# Substitutions in a minibinder against a *Phaeodactylibacter* nucleotidyltransferase family protein

The target is a nucleotidyltransferase family protein from *Phaeodactylibacter* sp., and the sequence used here may represent a single domain of it. Its binding site spans helix, strand and loop, with aromatic and aliphatic side chains bordered by charged, mostly acidic ones.

Target sequence: MLQEKRPWKEPDIGSKPLYLWIESKIKMEATIKLNKERILGFLENHKADLRRYKVRTIGLFGSYSRGEENNASDIDLLVEYETGQKTFDNFIGLIDYLEKSWGKSVELVTRESASKYILPYIEKEVEYVEVFH

Starting design, a helical minibinder of 85 residues: DDEALVREILNLVVDYVTGPEPDPALEREFLRVLDERASYEVIEWAEEVLERYVPRAFRRRPRHYRRMMRLLRARLRRKEALERQ

Initially, binder helices 1 and 3 cover W8, F88, F91 and I92 of the target, while the loop after helix 3 reaches the target's D76, E99 and E107. All structures and outcomes below are model predictions, and none has been tested experimentally. Each variant is made from the running best and compared with it.

## L76R

Binder L76, in helix 4, has no stable contact with the target. Within the binder, the L76R change decreases predicted affinity. The variant cannot be placed reliably on the target. Interface contacts do not explain this, although a charge in place of leucine may disturb the binder's own packing.

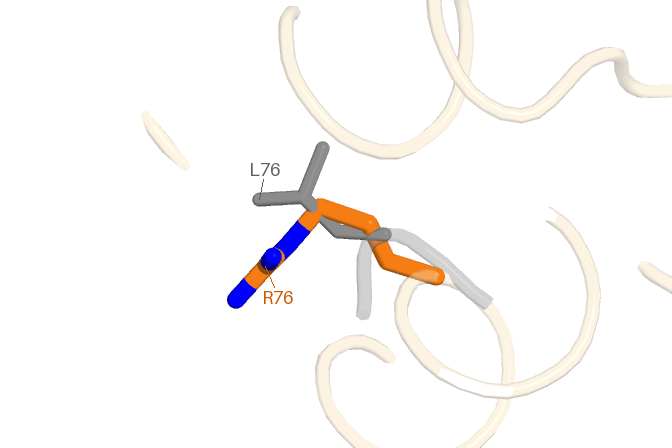
L76R, with the old side chain in gray and the new in orange; target residues, blue elsewhere, are too distant to be drawn. These views use one predicted model apiece and draw its polar contacts as dashes; the text follows the consensus of the predictions, so the two can differ.

## E48Y

Binder E48, in helix 3, also lacks a persistent target partner. What E48Y does in the model is reduce binding. No dependable binding mode emerges, and because no established contact is removed, the cause remains unclear.

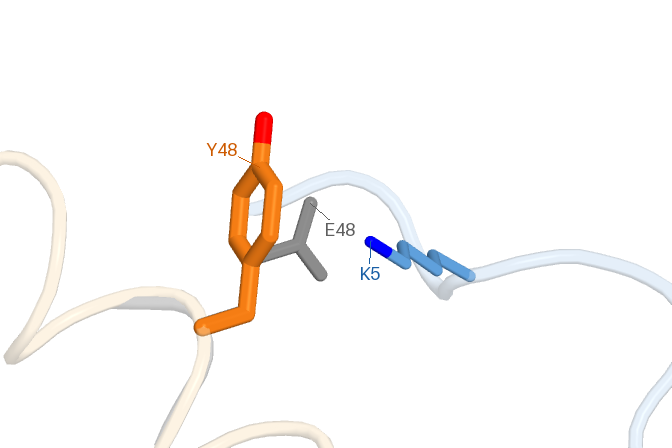
E48Y superimposed on the earlier pose, beside target K5.

## V54Y

Binder V54, in helix 3, rests against target F88. For predicted binding, V54Y is harmful. The complex becomes uncertain, possibly because a tyrosine ring is too large for the space beside F88.

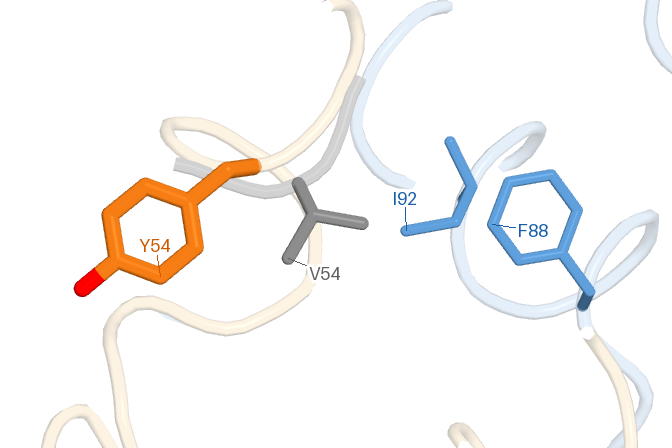
V54Y superimposed on the earlier pose, with target F88 and I92.

## Y53I

Binder Y53, in helix 3, hydrogen-bonds to target E10 and lies against E10, P11, F88 and I92. The Y53I change decreases the binder's computed affinity. Its new contacts cannot be assigned, but isoleucine has neither the hydroxyl nor the broad ring, and either loss could matter.

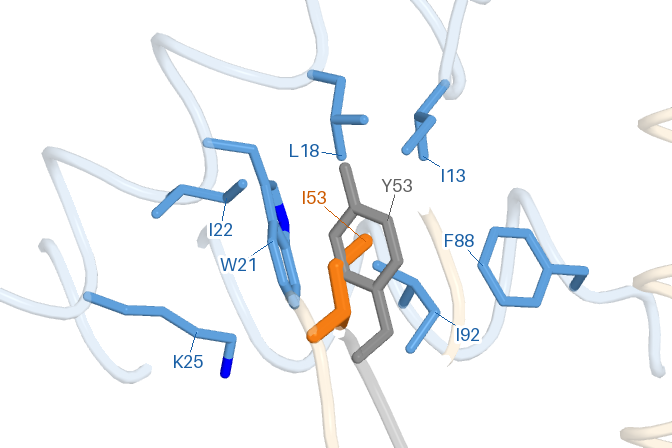
Y53I among target residues including L18, W21, F88 and I92.

## Y53M

Methionine next replaces the same tyrosine, which links target E10 and P11 with F88 and I92. The predicted effect of Y53M is to reduce binding. Placement is again unreliable, suggesting that hydrophobic character alone, whether branched or flexible, does not replace this tyrosine.

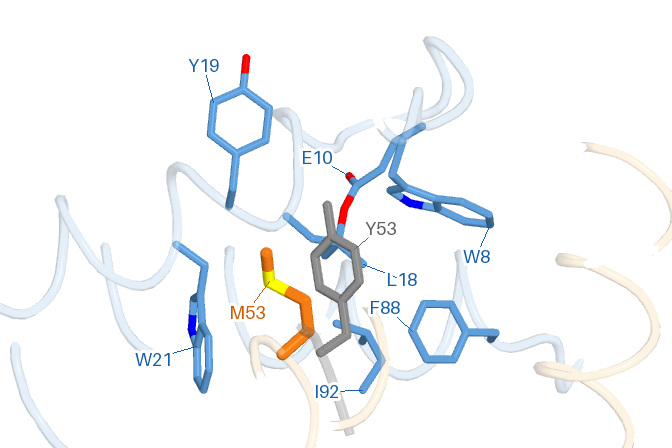
Y53M among target residues including W8, E10, F88 and I92.

## H64D

Binder H64 lies early in helix 4 and makes no lasting target contact. For modelled binding, H64D is beneficial, and it is carried forward. D64 does not engage the target either, but a backbone hydrogen bond appears between binder T18 and target T110. The benefit is presumably indirect: aspartate may stabilize the start of the helix or offset the binder's neighbouring arginines.

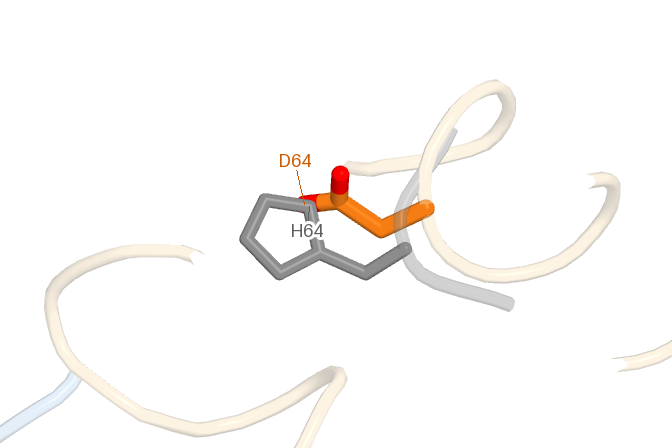
H64D, with no target residue near enough to draw.

## R59I

In the running best, binder loop residue R59 hydrogen-bonds to the backbone of target V106. The R59I change greatly decreases predicted affinity. The binder has no well-defined position afterwards. An isoleucine side chain cannot donate a hydrogen bond and is probably a poor match for the acidic surface around target E99 and E107.

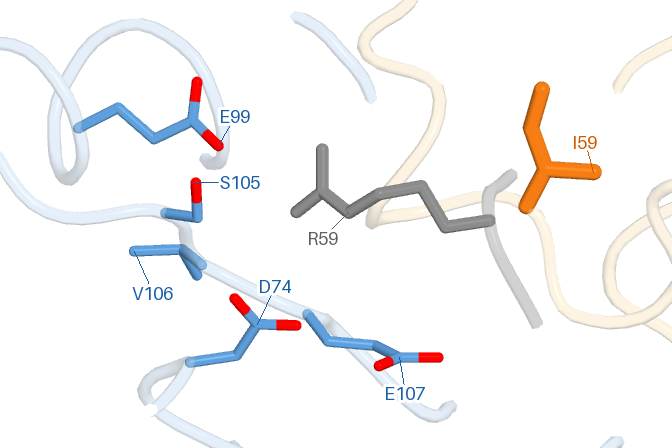
R59I superimposed on the earlier pose, with target D74, E99, S105, V106 and E107.

## V14L

Binder V14, in helix 1, contacts the rings of target F88 and F91. What V14L does is boost predicted binding substantially, and it joins H64D in the running best. L14 lies against target K86, T87 and F91, while binder T18 loses its backbone hydrogen bonds with K86 and T110. The longer side chain probably fills this part of the interface well enough to outweigh those losses.

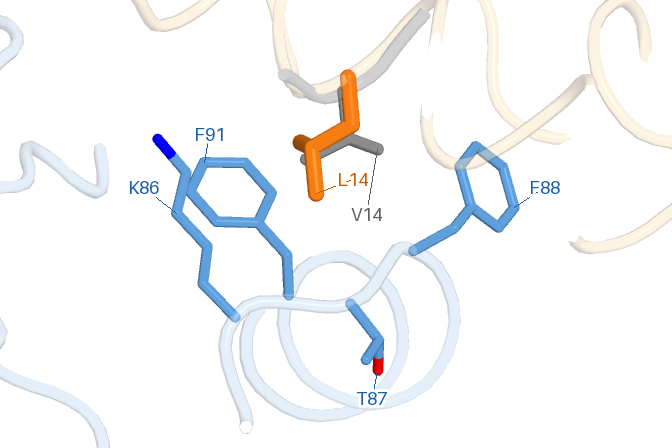
V14L with target K86, T87, F88 and F91.

## N11D, L14M and R56K

In binder helix 1, N11 hydrogen-bonds to the backbone of target F88, and L14 contacts K86, T87 and F91; in helix 3, R56 only grazes target E99 and S105. For predicted binding, N11D, L14M and R56K together are very harmful. No reliable complex results. Aspartate lacks asparagine's hydrogen-bond donor and methionine is more flexible than leucine, but the individual effects cannot be separated.

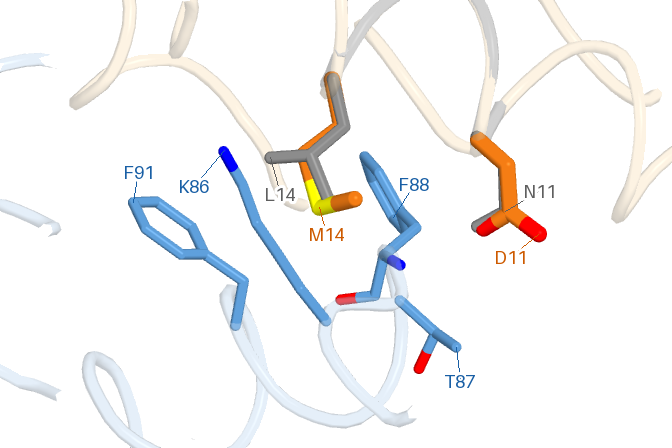
L14M and N11D superimposed on the earlier pose, with target K86, T87, F88 and F91.

## L10P, L14I and R56M

Binder L10, in helix 1, sits against target F88, L14 meets K86, T87 and F91, and R56 brushes E99 and S105. The L10P, L14I and R56M changes sharply decrease computed affinity. The binding mode is unresolved. Proline could distort helix 1, although the other substitutions may also contribute.

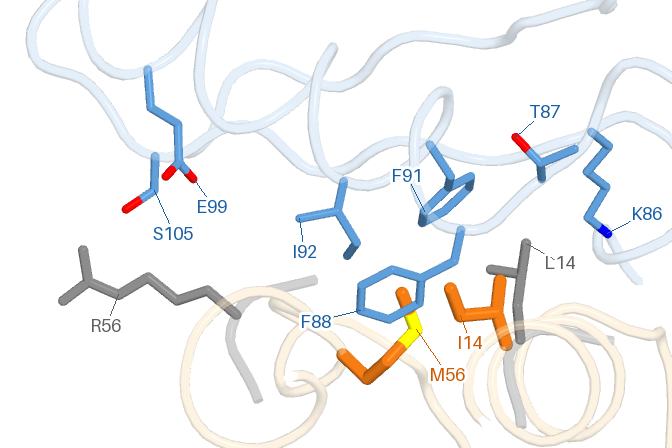
L14I and R56M superimposed on the earlier pose, with target residues including K86, F88, F91, E99 and S105.

## L10I, L14N and V49I

Binder L10 and V49 meet target F88 from helices 1 and 3, while L14 covers K86, T87 and F91. What L10I, L14N and V49I do is reduce modelled binding severely. The resulting contacts are uncertain. A polar amide may be unwelcome beside F91, and the isoleucines may fit poorly around F88, but neither possibility is isolated.

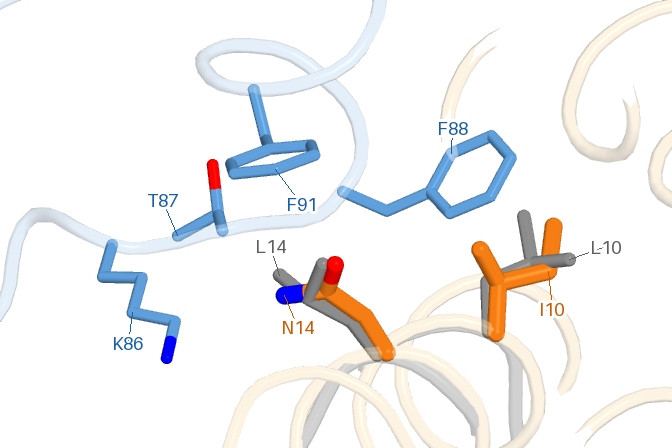
L14N and L10I superimposed on the earlier pose, with target K86, T87, F88 and F91.

## T18Y

Binder T18, in helix 1, hydrogen-bonds to target K86 and touches F91. For predicted binding, T18Y is very harmful. The model finds no convincing arrangement, perhaps because tyrosine is too long to reproduce threonine's compact polar and nonpolar contacts.

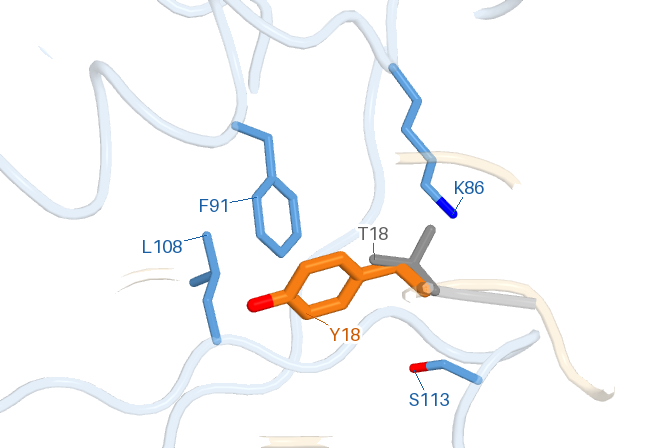
T18Y superimposed on the earlier pose, with target K86, F91, L108 and S113.

## L12I

Binder L12 belongs to helix 1 but has no regular target partner. The L12I change does not appreciably alter predicted affinity and is not retained. The pose shifts, yet I12 also stays out of the interface, which may explain why this conservative exchange is tolerated.

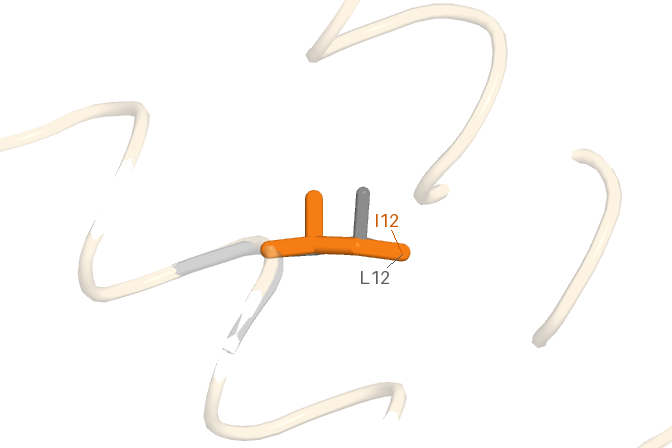
L12I with the two binders superimposed and no target residue near enough to draw.

## K79R

Binder K79, in helix 4, makes no sustained contact with the target. What K79R does is leave computed binding essentially as it was, so lysine remains. Arginine gains no contact, and preserving the charge away from the interface probably changes little.

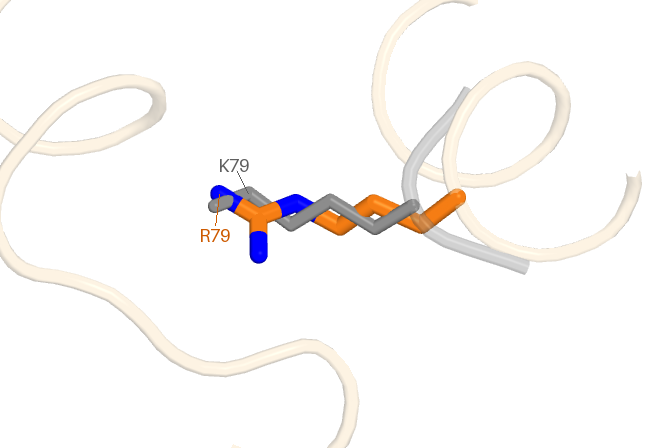
K79R with the two binders superimposed and no target residue within drawing range.

## R56W

Binder R56, in helix 3, has only marginal contact with target E99 and S105. For predicted binding, R56W is very harmful. W56 does settle against target I22 and I95, so new hydrophobic contacts are no guarantee of improvement. The bulky, uncharged ring may favor a poorer arrangement than arginine does near the acidic D96 and E99.

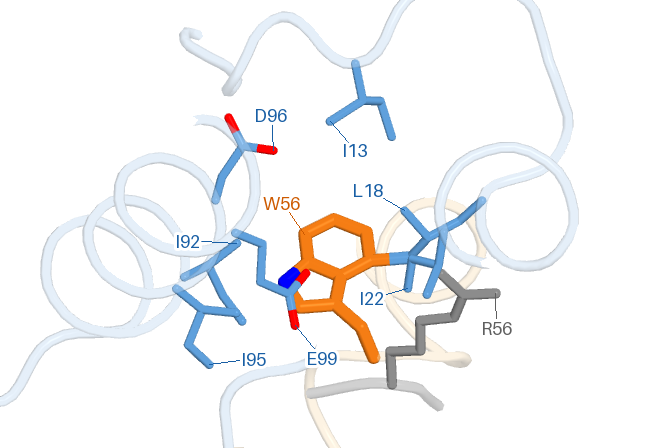
R56W with the binders superimposed, among target residues including I22, I95, D96 and E99.

## T18S, A57L and M68F

Binder T18 engages target K86 and F91, A57 in helix 3 lightly touches F91, I92 and I95, and M68 in helix 4 has no stable target contact. The T18S, A57L and M68F changes greatly decrease expected affinity. The binder's position becomes indeterminate. Loss of threonine's methyl group, crowding at position 57 and altered internal packing are all plausible causes.

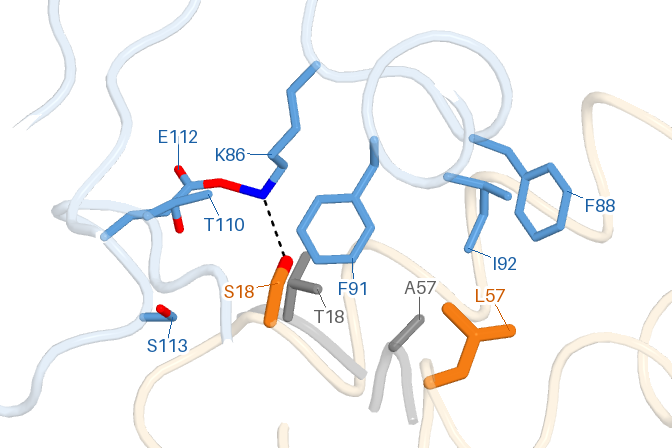
T18S and A57L with target residues including K86, F88, F91 and I92.

## L14G

Binder L14, which contacts target K86, T87 and F91, is here replaced on its own. What L14G does is reduce predicted binding drastically. No trustworthy pose remains. Glycine removes the side chain and tends to destabilize helices, so both the interface and helix 1 may suffer.

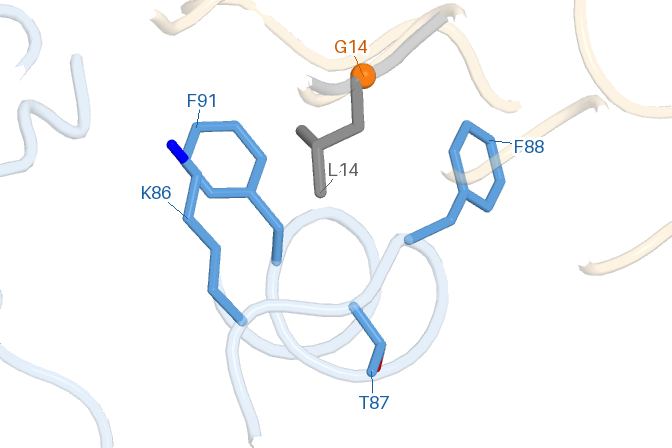
L14G superimposed on the earlier pose, with target K86, T87, F88 and F91.

## I43M, V54G and A74P

Binder I43 and V54 in helix 3 and A74 in helix 4 have no persistent target contacts in the running best, V54 having lost its initial contact with F88. For predicted binding, I43M, V54G and A74P together are beneficial, and all are retained. None of the new residues engages the target steadily. Elsewhere, binder L14 and F58 gain contact with target F88 and binder R56 forms a salt bridge with D96, while binder R59 loses one with target D74. Glycine and proline usually disfavor helices, but here the combination may let the binder settle differently around F88. No single substitution can be credited.

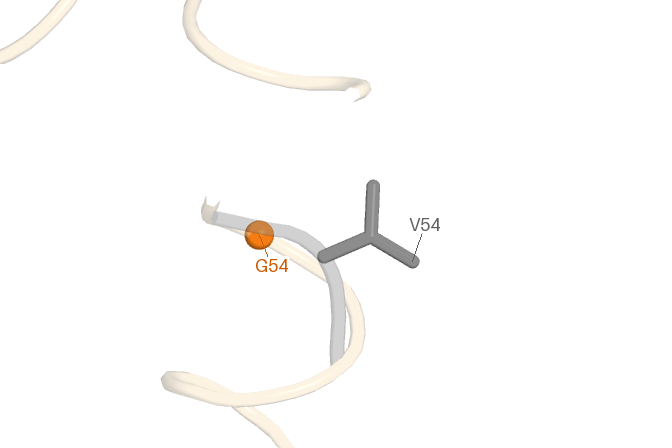
V54G with the two binders superimposed and no target residue near enough to draw.

## The design with V14L, I43M, V54G, H64D and A74P

This variant is the best overall. It is predicted to bind far better than the starting design, and its interface is modelled with confidence.

Final sequence: DDEALVREILNLVLDYVTGPEPDPALEREFLRVLDERASYEVMEWAEEVLERYGPRAFRRRPRDYRRMMRLLRPRLRRKEALERQ

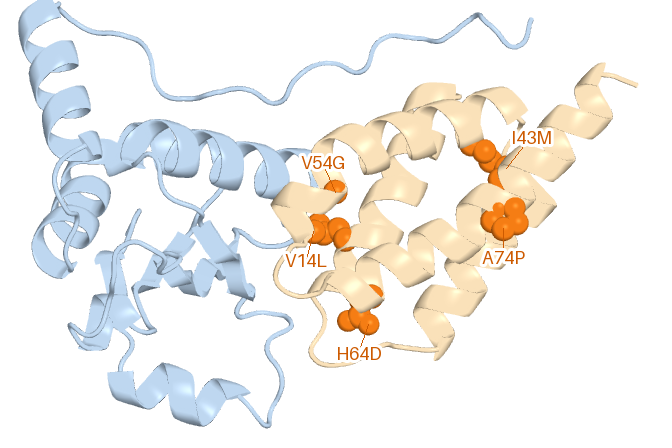
The final complex, with the target in pale blue, the binder in pale orange and side chains that differ from the start as orange spheres.

## What the predictions favor

The predictions favor close hydrophobic coverage of target W8, F88 and F91. Binder V6, R7, L10, W45 and V49 surround W8; L10, L14, V49, L50 and F58 meet F88; and L14, T18 and F58 meet F91. Position 14 gives the clearest evidence, since leucine is strongly preferred to both valine and glycine. Most of the other assignments rest on modelled contacts rather than isolated substitutions.

Around this core, the favored design places hydrogen-bonding side chains: binder N11 at the backbone of target F88, a compact T18 at K86 and an aromatic Y53 at E10. Arginines complement the acidic border, with binder R7 pairing with target D89, R52 with E10, R56 with D96 and E99, R59 with E99 and E107, and R60 with D76. Conversely, binder E3 and E48 pair with target R6 and K5, respectively.

The predictions disfavor large aromatic replacements at binder positions 18, 48, 54 and 56, nonaromatic hydrophobic residues in place of Y53 or R59, and removal of the side chain at position 14. Positions outside the interface also deserve attention: the conservative L12I and K79R are neutral and L76R is unfavorable, whereas H64D and the combination of I43M, V54G and A74P improve predicted binding, apparently by changing how other residues meet the target.